# Shaping an antibody Fv against a Nocardia ROK family protein

The target is a ROK family protein from Nocardia: MTVLALEIGAAGFAASRVAAGIGTRDIRRIPVPADGVWDACRDLLLDVAGDDEITAVGIACPSPIDRSGGVVAPAGITQWHGGFGIVAAVRRLFPVAIVRMASDGLCLTLAE

The starting Fv, with its heavy chain (HC) and light chain (LC) each numbered sequentially: VH: EVQLVESGGVLVKPGGSLKLSCAASGFTFDRYFMSWVRQTPEKRLEWVATIRPDGGESYYTDDVKGRFTVSRDNARNNLFLQMSHLRSEDTGIYYCSRLGHAPVFDFWGRGTTLTVSS VL: DIQMTQSPTSLSVSVGETVTITCRISENDTDYLAWYQQKEGKSPQLLVYATSRLADGVPSRFSGSGSGTQYSLKINSLQSEDFGNYYCQHGSELLFTFGGGTKVEIK

Co-folded model of the target and the binder:
Amino acid sequence: MTVLALEIGAAGFAASRVAAGIGTRDIRRIPVPADGVWDACRDLLLDVAGDDEITAVGIACPSPIDRSGGVVAPAGITQWHGGFGIVAAVRRLFPVAIVRMASDGLCLTLAE
Amino acid sequence: EVQLVESGGVLVKPGGSLKLSCAASGFTFDRYFMSWVRQTPEKRLEWVATIRPDGGESYYTDDVKGRFTVSRDNARNNLFLQMSHLRSEDTGIYYCSRLGHAPVFDFWGRGTTLTVSS
Amino acid sequence: DIQMTQSPTSLSVSVGETVTITCRISENDTDYLAWYQQKEGKSPQLLVYATSRLADGVPSRFSGSGSGTQYSLKINSLQSEDFGNYYCQHGSELLFTFGGGTKVEIK
Repeated sequence: MTVLALEIGAAGFAASRVAAGIGTRDIRRIPVPADGVWDACRDLLLDVAGDDEITAVGIACPSPIDRSGGVVAPAGITQWHGGFGIVAAVRRLFPVAIVRMASDGLCLTLAE
Repeated sequence: EVQLVESGGVLVKPGGSLKLSCAASGFTFDRYFMSWVRQTPEKRLEWVATIRPDGGESYYTDDVKGRFTVSRDNARNNLFLQMSHLRSEDTGIYYCSRLGHAPVFDFWGRGTTLTVSS
Repeated sequence: DIQMTQSPTSLSVSVGETVTITCRISENDTDYLAWYQQKEGKSPQLLVYATSRLADGVPSRFSGSGSGTQYSLKINSLQSEDFGNYYCQHGSELLFTFGGGTKVEIK
């Protein structure tokens, strides 16, 4: 059982596996690419997931966001200006996973 | 190592019934969606059915709805396909497959051959 | 209902040549396209997933690409073990469709 954390920010994307009793491990970071933004984010998540079965994915994105719809339009990601359905996109990658948005606290730097 | 071993394919007359089995090993079976994919004599691949890890919901291609039922026994690591009202166009090799991320058929068994002929 | 058109239906090529197989999808959807190889007498095996990611153990001479409605599988410098059938596959909401297949055979 593996939980993934994804953090979306102006500097780019960060993802990690989250172990029980220990916070994030081996955080991977990428900058926002010039194009193919979802493709890069997708590849990051698949790289971190490896062969593990993913049971949950927590997504942190600073405001402004649409938490109820799972849609984000973060500053610094111009390709997502009109909104991007990040929850739906992640759910397609990991069909058994519970995918949630978090406002704070789901942070790849938080100790657990 | 992941292994999927199908069995139960035989010659059946049109209108008949048959149950296919797939024995799974080398992975945590009850954590994966499992699928049946068939290959026609013309070498076309056709998805048939998919079942949730817990067995709670199943998905079927339109062509087989109402005739085929996919099921699983997680205690024994078995996947099943119950088929009824068989038609000649159901003839083919039936593969058991595991569904991986993104989602794709990441492991396939050797197949079991069903022939529906008078 | 996603329609998939895979072309060409067959190729006759020599070892060392570069092969490109295309798959067209009837609707502009997400890039969940995968490619499978099936050698004579064997079951299919995953080659490419998520449009461009190679499955474990797949040689780097294989590459996948595309977006929207058009996708390609490329085999650079084809080897003798690469002859066989190739299939594209799309899946949306756990409903899956395969292309018609491409037979790659010795010239």

All structures and binding effects here are computed, and experiments might tell a different story.

## The light chain's CDR3 and CDR1

LC L94, in CDR-L3, has no lasting contact with the target, so what does LC L94->M do? Predicted affinity is about unchanged, and the starting Fv remains the working design. The methionine reaches target P95, and HC H101 settles against target I54. Exchanging one medium-sized hydrophobic side chain for another seems to matter little, even with these added contacts.

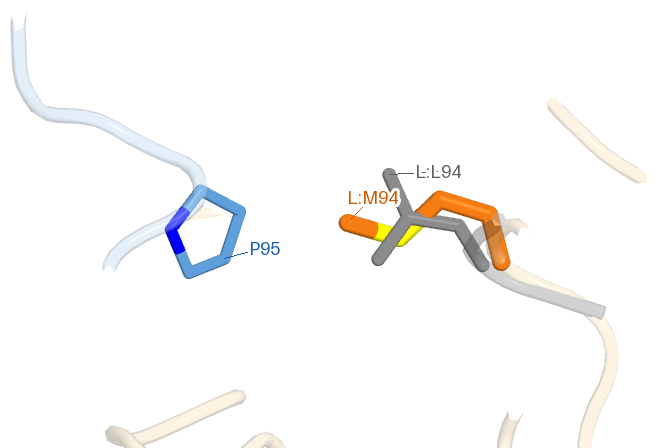
LC L94->M beside target P95, with the old side chain gray, the new one orange and the target blue. Each close-up shows one of several predicted models, with close polar atoms joined by dashes; the description keeps to bonds found in a majority of the models.

What happens with LC T30->W, which puts a large aromatic in place of a CDR-L1 threonine that has no regular partner? Predicted affinity falls, and the threonine stays. The mutant cannot be placed reliably on the target, so there are no contacts to explain the loss. The indole may simply be hard to accommodate here.

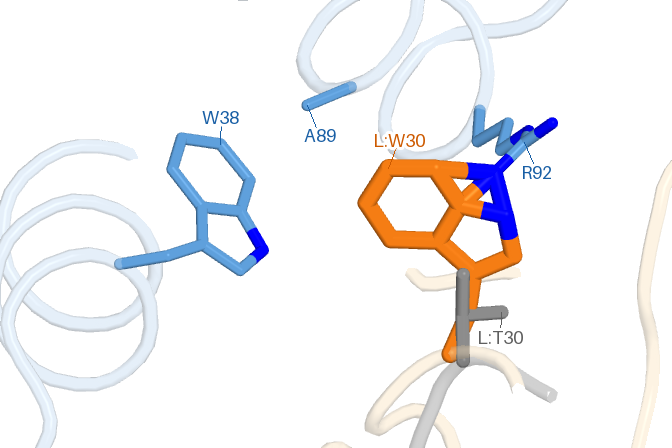
LC T30->W with target W38, A89 and R92.

## The target's acidic loop and neighboring helix

HC G100, in CDR-H3, has no side chain and no consistent contact, so how does HC G100->R fare? This mutant is predicted to bind better and becomes the working design. The arginine forms a salt bridge with target D51, and HC H101 gains a hydrogen bond to the backbone of target G50. A positive charge probably suits this acidic loop well enough to outweigh the packing lost between HC R31 and target E53, and between HC P53 and target V96.

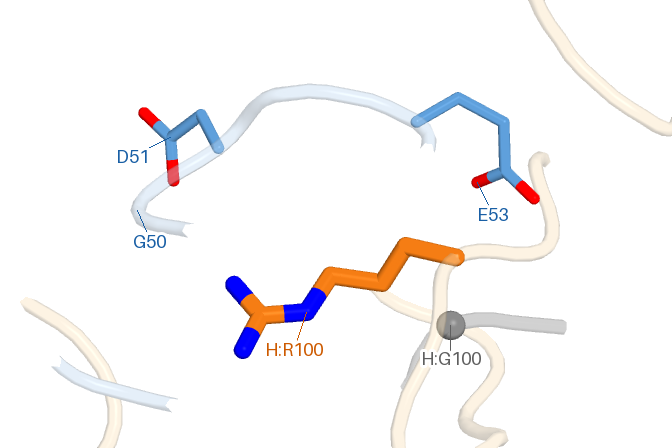
HC G100->R with target G50, D51 and E53.

Next door, HC H101 rests against target A49 and F94 and hydrogen-bonds to the backbone of target G50 and D52. What follows from HC H101->N? Predicted affinity holds about level, and histidine is kept. Asparagine preserves those hydrogen bonds and the contact with target F94, while HC R52 picks up a salt bridge to target E53. The amide can apparently stand in for the ring as a polar partner for the backbone.

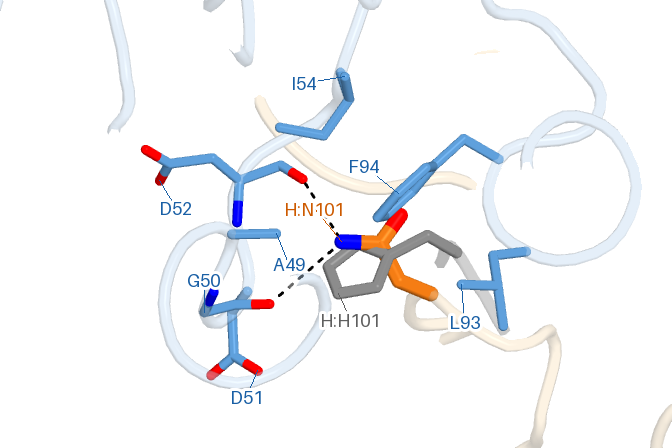
HC H101->N among target A49, G50, D52 and F94.

In CDR-L2, LC R53 forms salt bridges with target D43 and D47 and lies against target L46. How does this helix respond to LC R53->I? The result is a large predicted loss, and the mutation is dropped. No dependable bound structure emerges. Isoleucine is hydrophobic but cannot pair with aspartate, so the missing salt bridges are the likely cause.

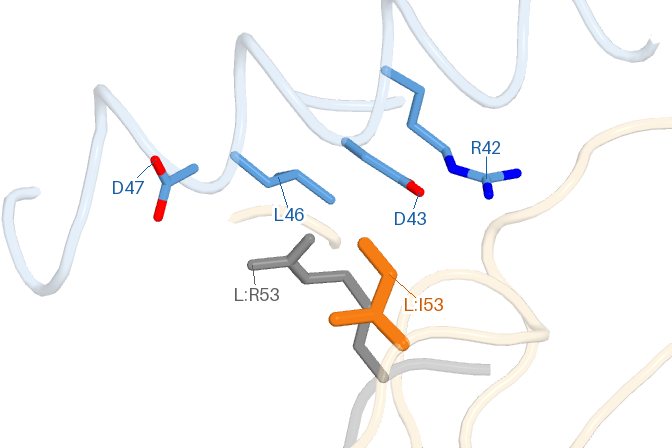
LC R53->I facing target R42, D43, L46 and D47.

## Around target R92 to V96

LC Y32, in CDR-L1, leans on target R92. What would you expect from LC Y32->P? Predicted affinity rises, and proline joins the working design. It still meets target R92, and the new contacts appear in CDR-L2: LC S52 and the backbone of LC A50 hydrogen-bond to target R42, and LC R53 presses against target D43. The smaller, more rigid residue may let the light chain seat more closely on that helix.

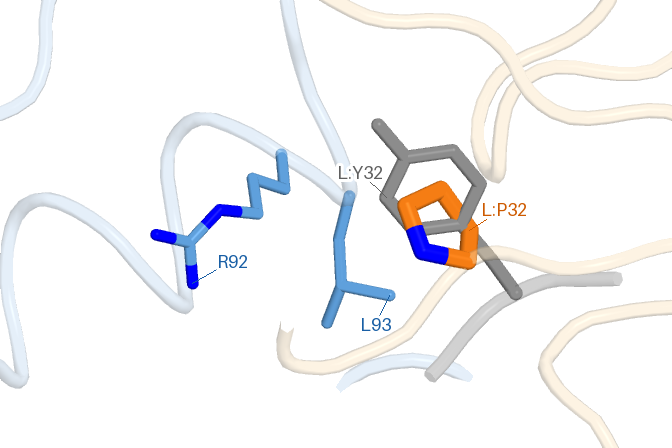
LC Y32->P beside target R92 and L93.

In this working design, LC L94 touches target P95 and V96. What does LC L94->V do? The mutant is predicted to bind worse, so leucine stays. Valine holds neither contact, and LC P32 also comes away from target R92. Since the longer methionine is tolerated in the starting Fv, the likely problem is valine's shorter reach.

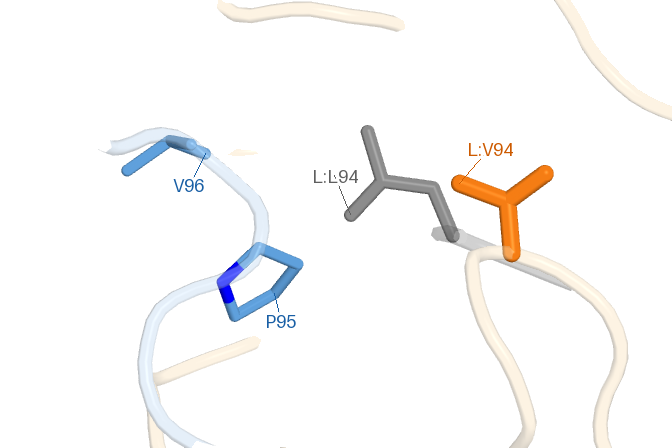
LC L94->V with target P95 and V96.

With LC P32 in place, HC H101 contacts target A49 and F94 and hydrogen-bonds to the backbone of target G50. How does HC H101->N fare in this setting? There is again no appreciable predicted change, and the working design stands. Asparagine bonds to the backbone of target G50 and D52 and stays against target F94, which supports the idea that either polar side chain can do this job.

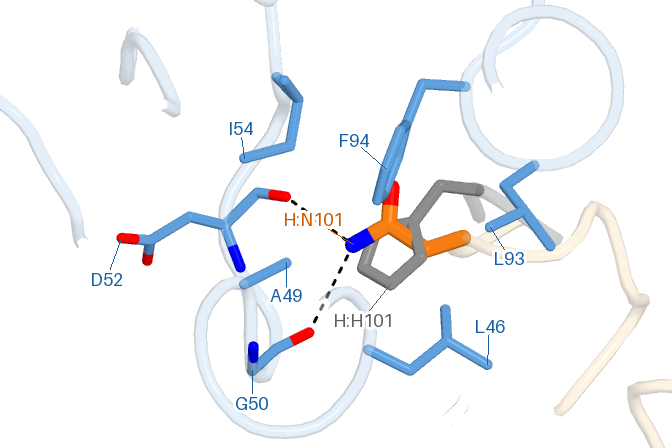
HC H101->N with target L46, A49, G50, D52 and F94.

Further along CDR-H3, HC P103 sits against target P95. What comes of HC P103->L? Predicted affinity falls sharply, and proline is retained. Leucine only grazes target R92, L93 and P95, while LC P32 loses target R92 and LC L94 loses target P95. Proline's compact ring and restricted backbone probably hold CDR-H3 in a shape that lets both chains fit.

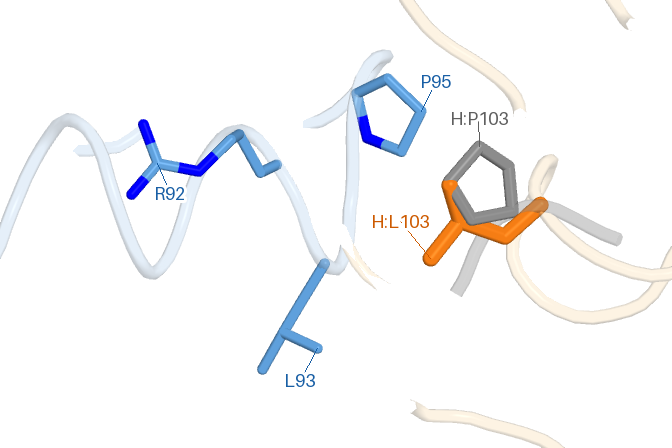
HC P103->L near target R92, L93 and P95.

## CDR-L1 and the tip of CDR-H3

What about the pair HC H101->N/LC T30->Y, where the histidine engages target A49, G50 and F94 and the threonine just brushes target R92? Together they give a predicted loss, and neither is kept. Asparagine touches target F94 and bonds to the backbone of target D52, while tyrosine merely skims target W38. The hydrogen bond from LC S52 to target R42 disappears. Because asparagine alone is neutral in this same working design, the bulky tyrosine is the likelier cause.

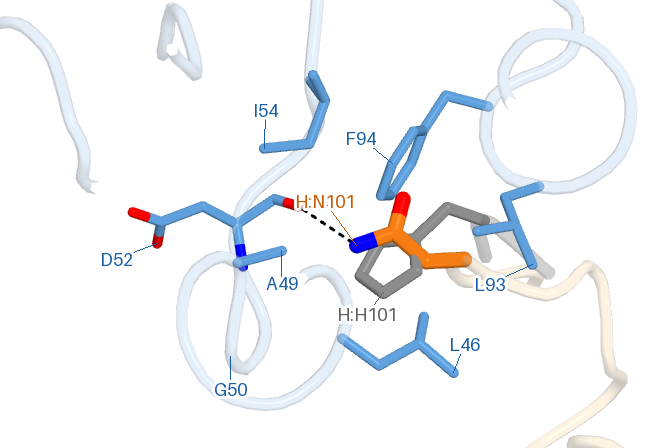
HC H101->N, one mutation of the pair, with target A49, G50, D52 and F94.

LC D29 forms a salt bridge with target R92, which LC T30 lightly touches. Where does LC D29->T/LC T30->G lead? Predicted affinity falls, and the pair is set aside. Neither new residue stays in contact with the target, and packing is lost at LC P32, LC L94 and HC P103. The lost charge or a loop loosened by glycine could be responsible, but this mutant cannot separate them.

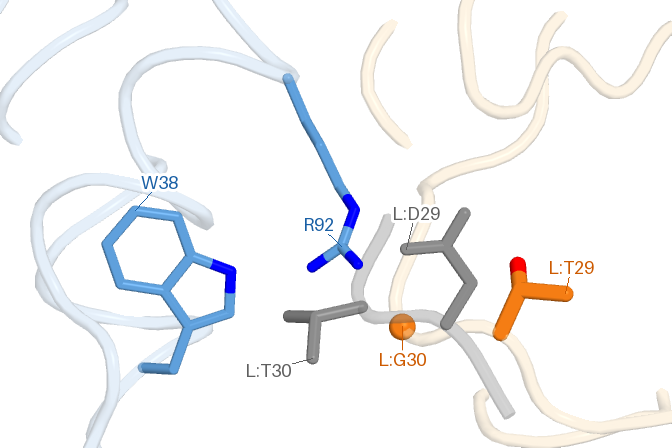
LC D29->T/LC T30->G with target W38 and R92.

HC H101 combines packing against target A49 and F94 with a hydrogen bond to the backbone of target G50. What does HC H101->L make of that site? This mutant is predicted to bind far worse and is discarded. Leucine nestles against target I54 and F94, but its side chain cannot hydrogen-bond. Set beside the tolerated asparagine, this suggests that the target's loop backbone needs a polar partner, which hydrophobic contact cannot replace.

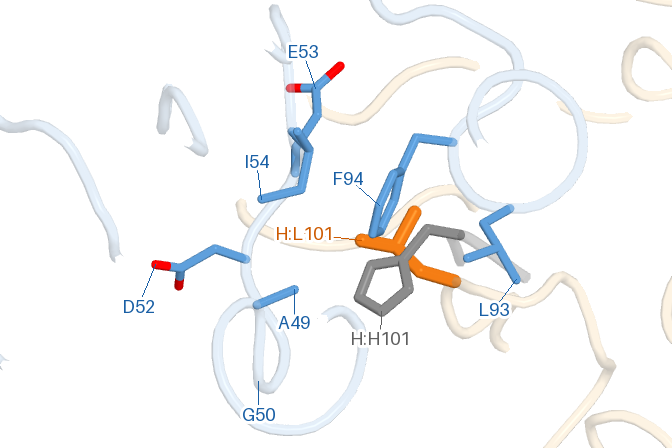
HC H101->L among target A49, G50, D52, I54 and F94.

LC D31 makes only glancing contact with target R92, and LC S52 hydrogen-bonds to target R42. How does LC D31->L/LC S52->N turn out? It brings a predicted loss, leaving the working design as it is. Leucine lies along target R92, but asparagine finds no stable partner, and the backbone of LC A50 also lets go of target R42. Those lost hydrogen bonds may outweigh the new packing, though neither mutation is tested alone.

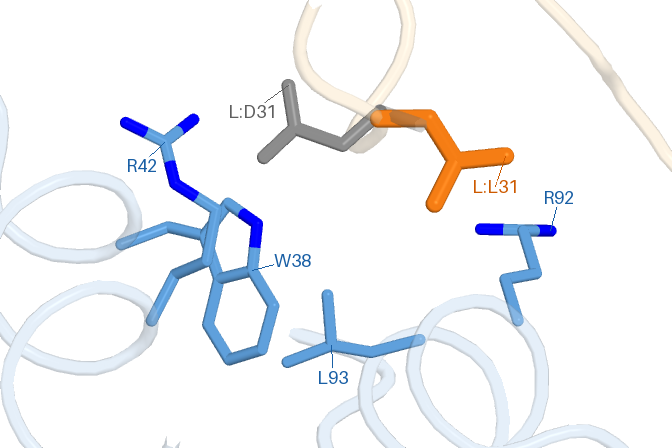
LC D31->L with target W38, R42, R92 and L93.

What is the effect of LC D29->G/LC E93->G, which replaces the aspartate paired with target R92 and a CDR-L3 glutamate that has no settled contact? Predicted affinity rises, and both glycines enter the working design. The salt bridge is gone and LC G93 only brushes target P95, so the contacts do not explain the gain. Glycine may let one or both loops relax, but neither mutation can be credited separately.

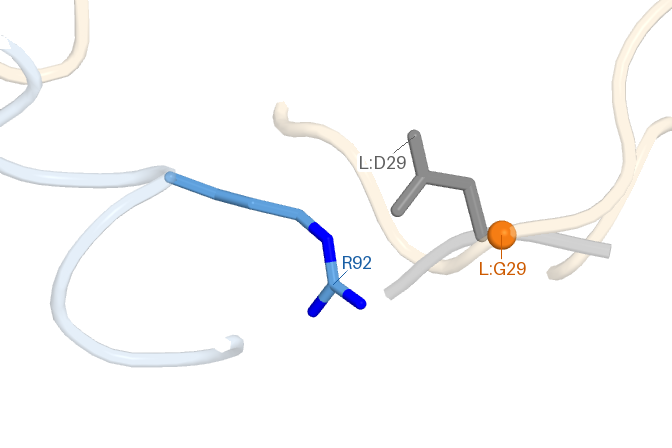
LC D29->G beside target R92.

## The light chain at the target's helices

The framework residue LC Y49 rests on target L46, and LC T51 just reaches target R42. What happens with LC Y49->Q/LC T51->Y? The mutant is predicted to bind worse and is not carried forward. Glutamine keeps only a faint contact with target L46, and the new tyrosine engages target R42 no more than threonine does. Losing the aromatic cover over a hydrophobic residue is a plausible cost, although either mutation could contribute.

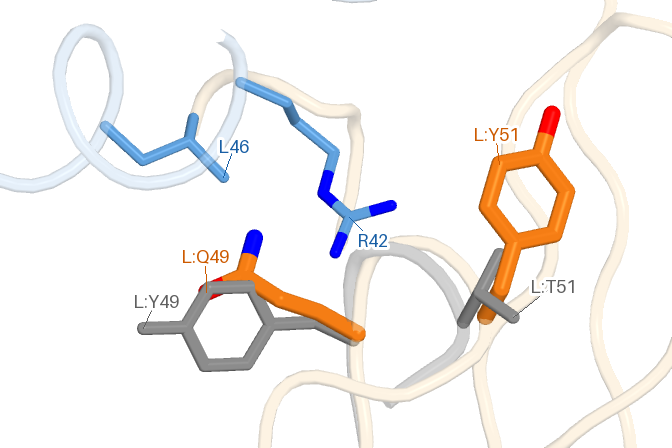
LC Y49->Q/LC T51->Y with target R42 and L46.

LC T30 now hydrogen-bonds to target R92, so what does LC T30->D bring? The answer is a predicted gain, and aspartate is adopted. It makes only slight contact with target R92, and LC D31 loses its salt bridge there, while HC R98 gains one with target D51. The local contacts do not account for the result. A small acidic residue may suit the surroundings of the target's arginine better than tryptophan or tyrosine, or it may shift how the Fv sits.

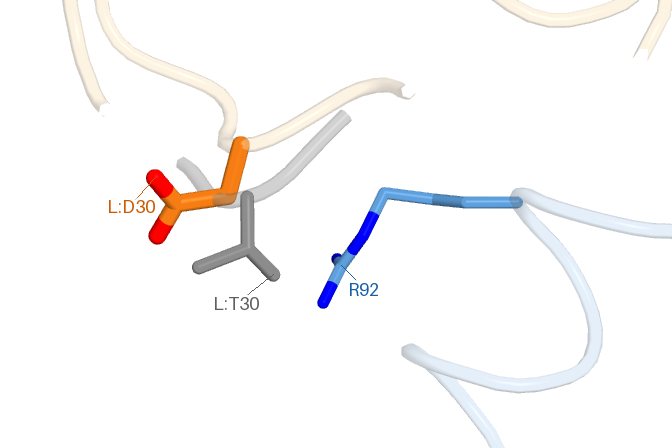
LC T30->D beside target R92.

## The heavy chain's CDR1

HC F33 lies against target E53 and V96. How does HC F33->L fare? Predicted affinity falls, and phenylalanine stays. Leucine contacts target P95 and V96, but target D51 loses its backbone hydrogen bond with HC Y32 and its salt bridge with HC R98. The broad aromatic ring may help keep the heavy chain aligned with the acidic loop.

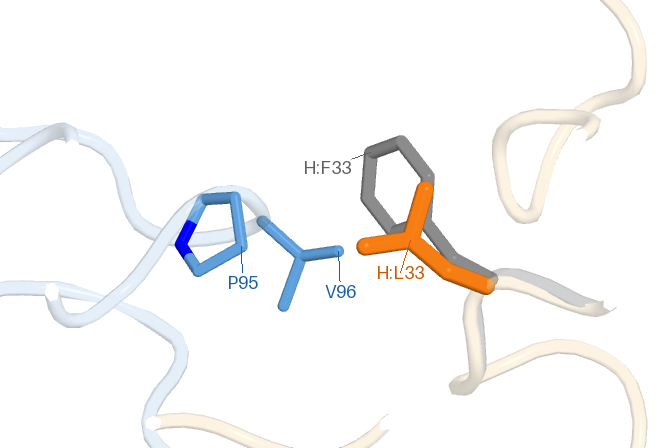
HC F33->L with target P95 and V96, the old binder laid onto the new pose.

## What the target wants from a binder

The best design carries HC G100->R/LC D29->G/LC T30->D/LC Y32->P/LC E93->G. It is predicted to bind far better than the starting Fv, with a confidently modelled interface.

Its sequence is: VH: EVQLVESGGVLVKPGGSLKLSCAASGFTFDRYFMSWVRQTPEKRLEWVATIRPDGGESYYTDDVKGRFTVSRDNARNNLFLQMSHLRSEDTGIYYCSRLRHAPVFDFWGRGTTLTVSS VL: DIQMTQSPTSLSVSVGETVTITCRISENGDDPLAWYQQKEGKSPQLLVYATSRLADGVPSRFSGSGSGTQYSLKINSLQSEDFGNYYCQHGSGLLFTFGGGTKVEIK

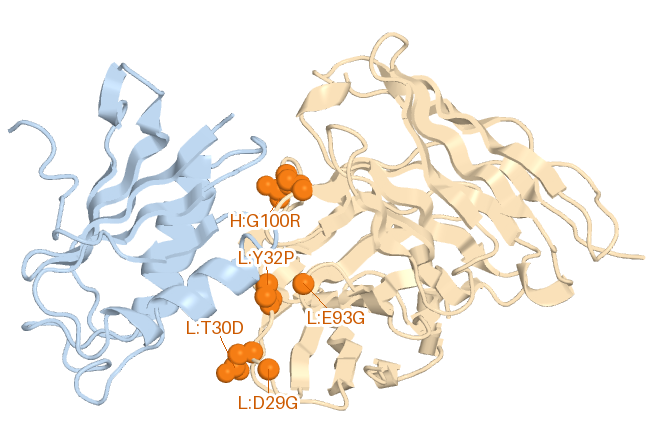
The whole final complex, with the target pale blue, the binder pale orange and the side chains that differ from the start as orange spheres.

The predictions favor positive charge facing the target's acidic surface: LC R53 at target D43 and D47, and HC R98 and HC R100 at target D51. The backbone of that loop calls for polar partners, supplied by HC Y32 and by histidine or asparagine at HC 101. Target R42 takes hydrogen bonds from LC S52 and the backbone of LC A50, while HC A102 pairs backbone to backbone with target L93.

Around these polar contacts, the predictions favor close packing: aromatics at HC 33 and LC 49 over target V96 and L46, prolines at LC 32 and HC 103 against target R92 and P95, and a hydrophobic side chain with leucine's reach at LC 94. Aspartate suits LC 30, and glycines at LC 29 and LC 93 are favored as a pair.

The changes most worth avoiding are hydrophobic replacements for LC R53 or HC H101 and leucine in place of HC P103. Bulky aromatics at LC 30, valine at LC 94 and leucine at HC 33 are also expected to weaken binding.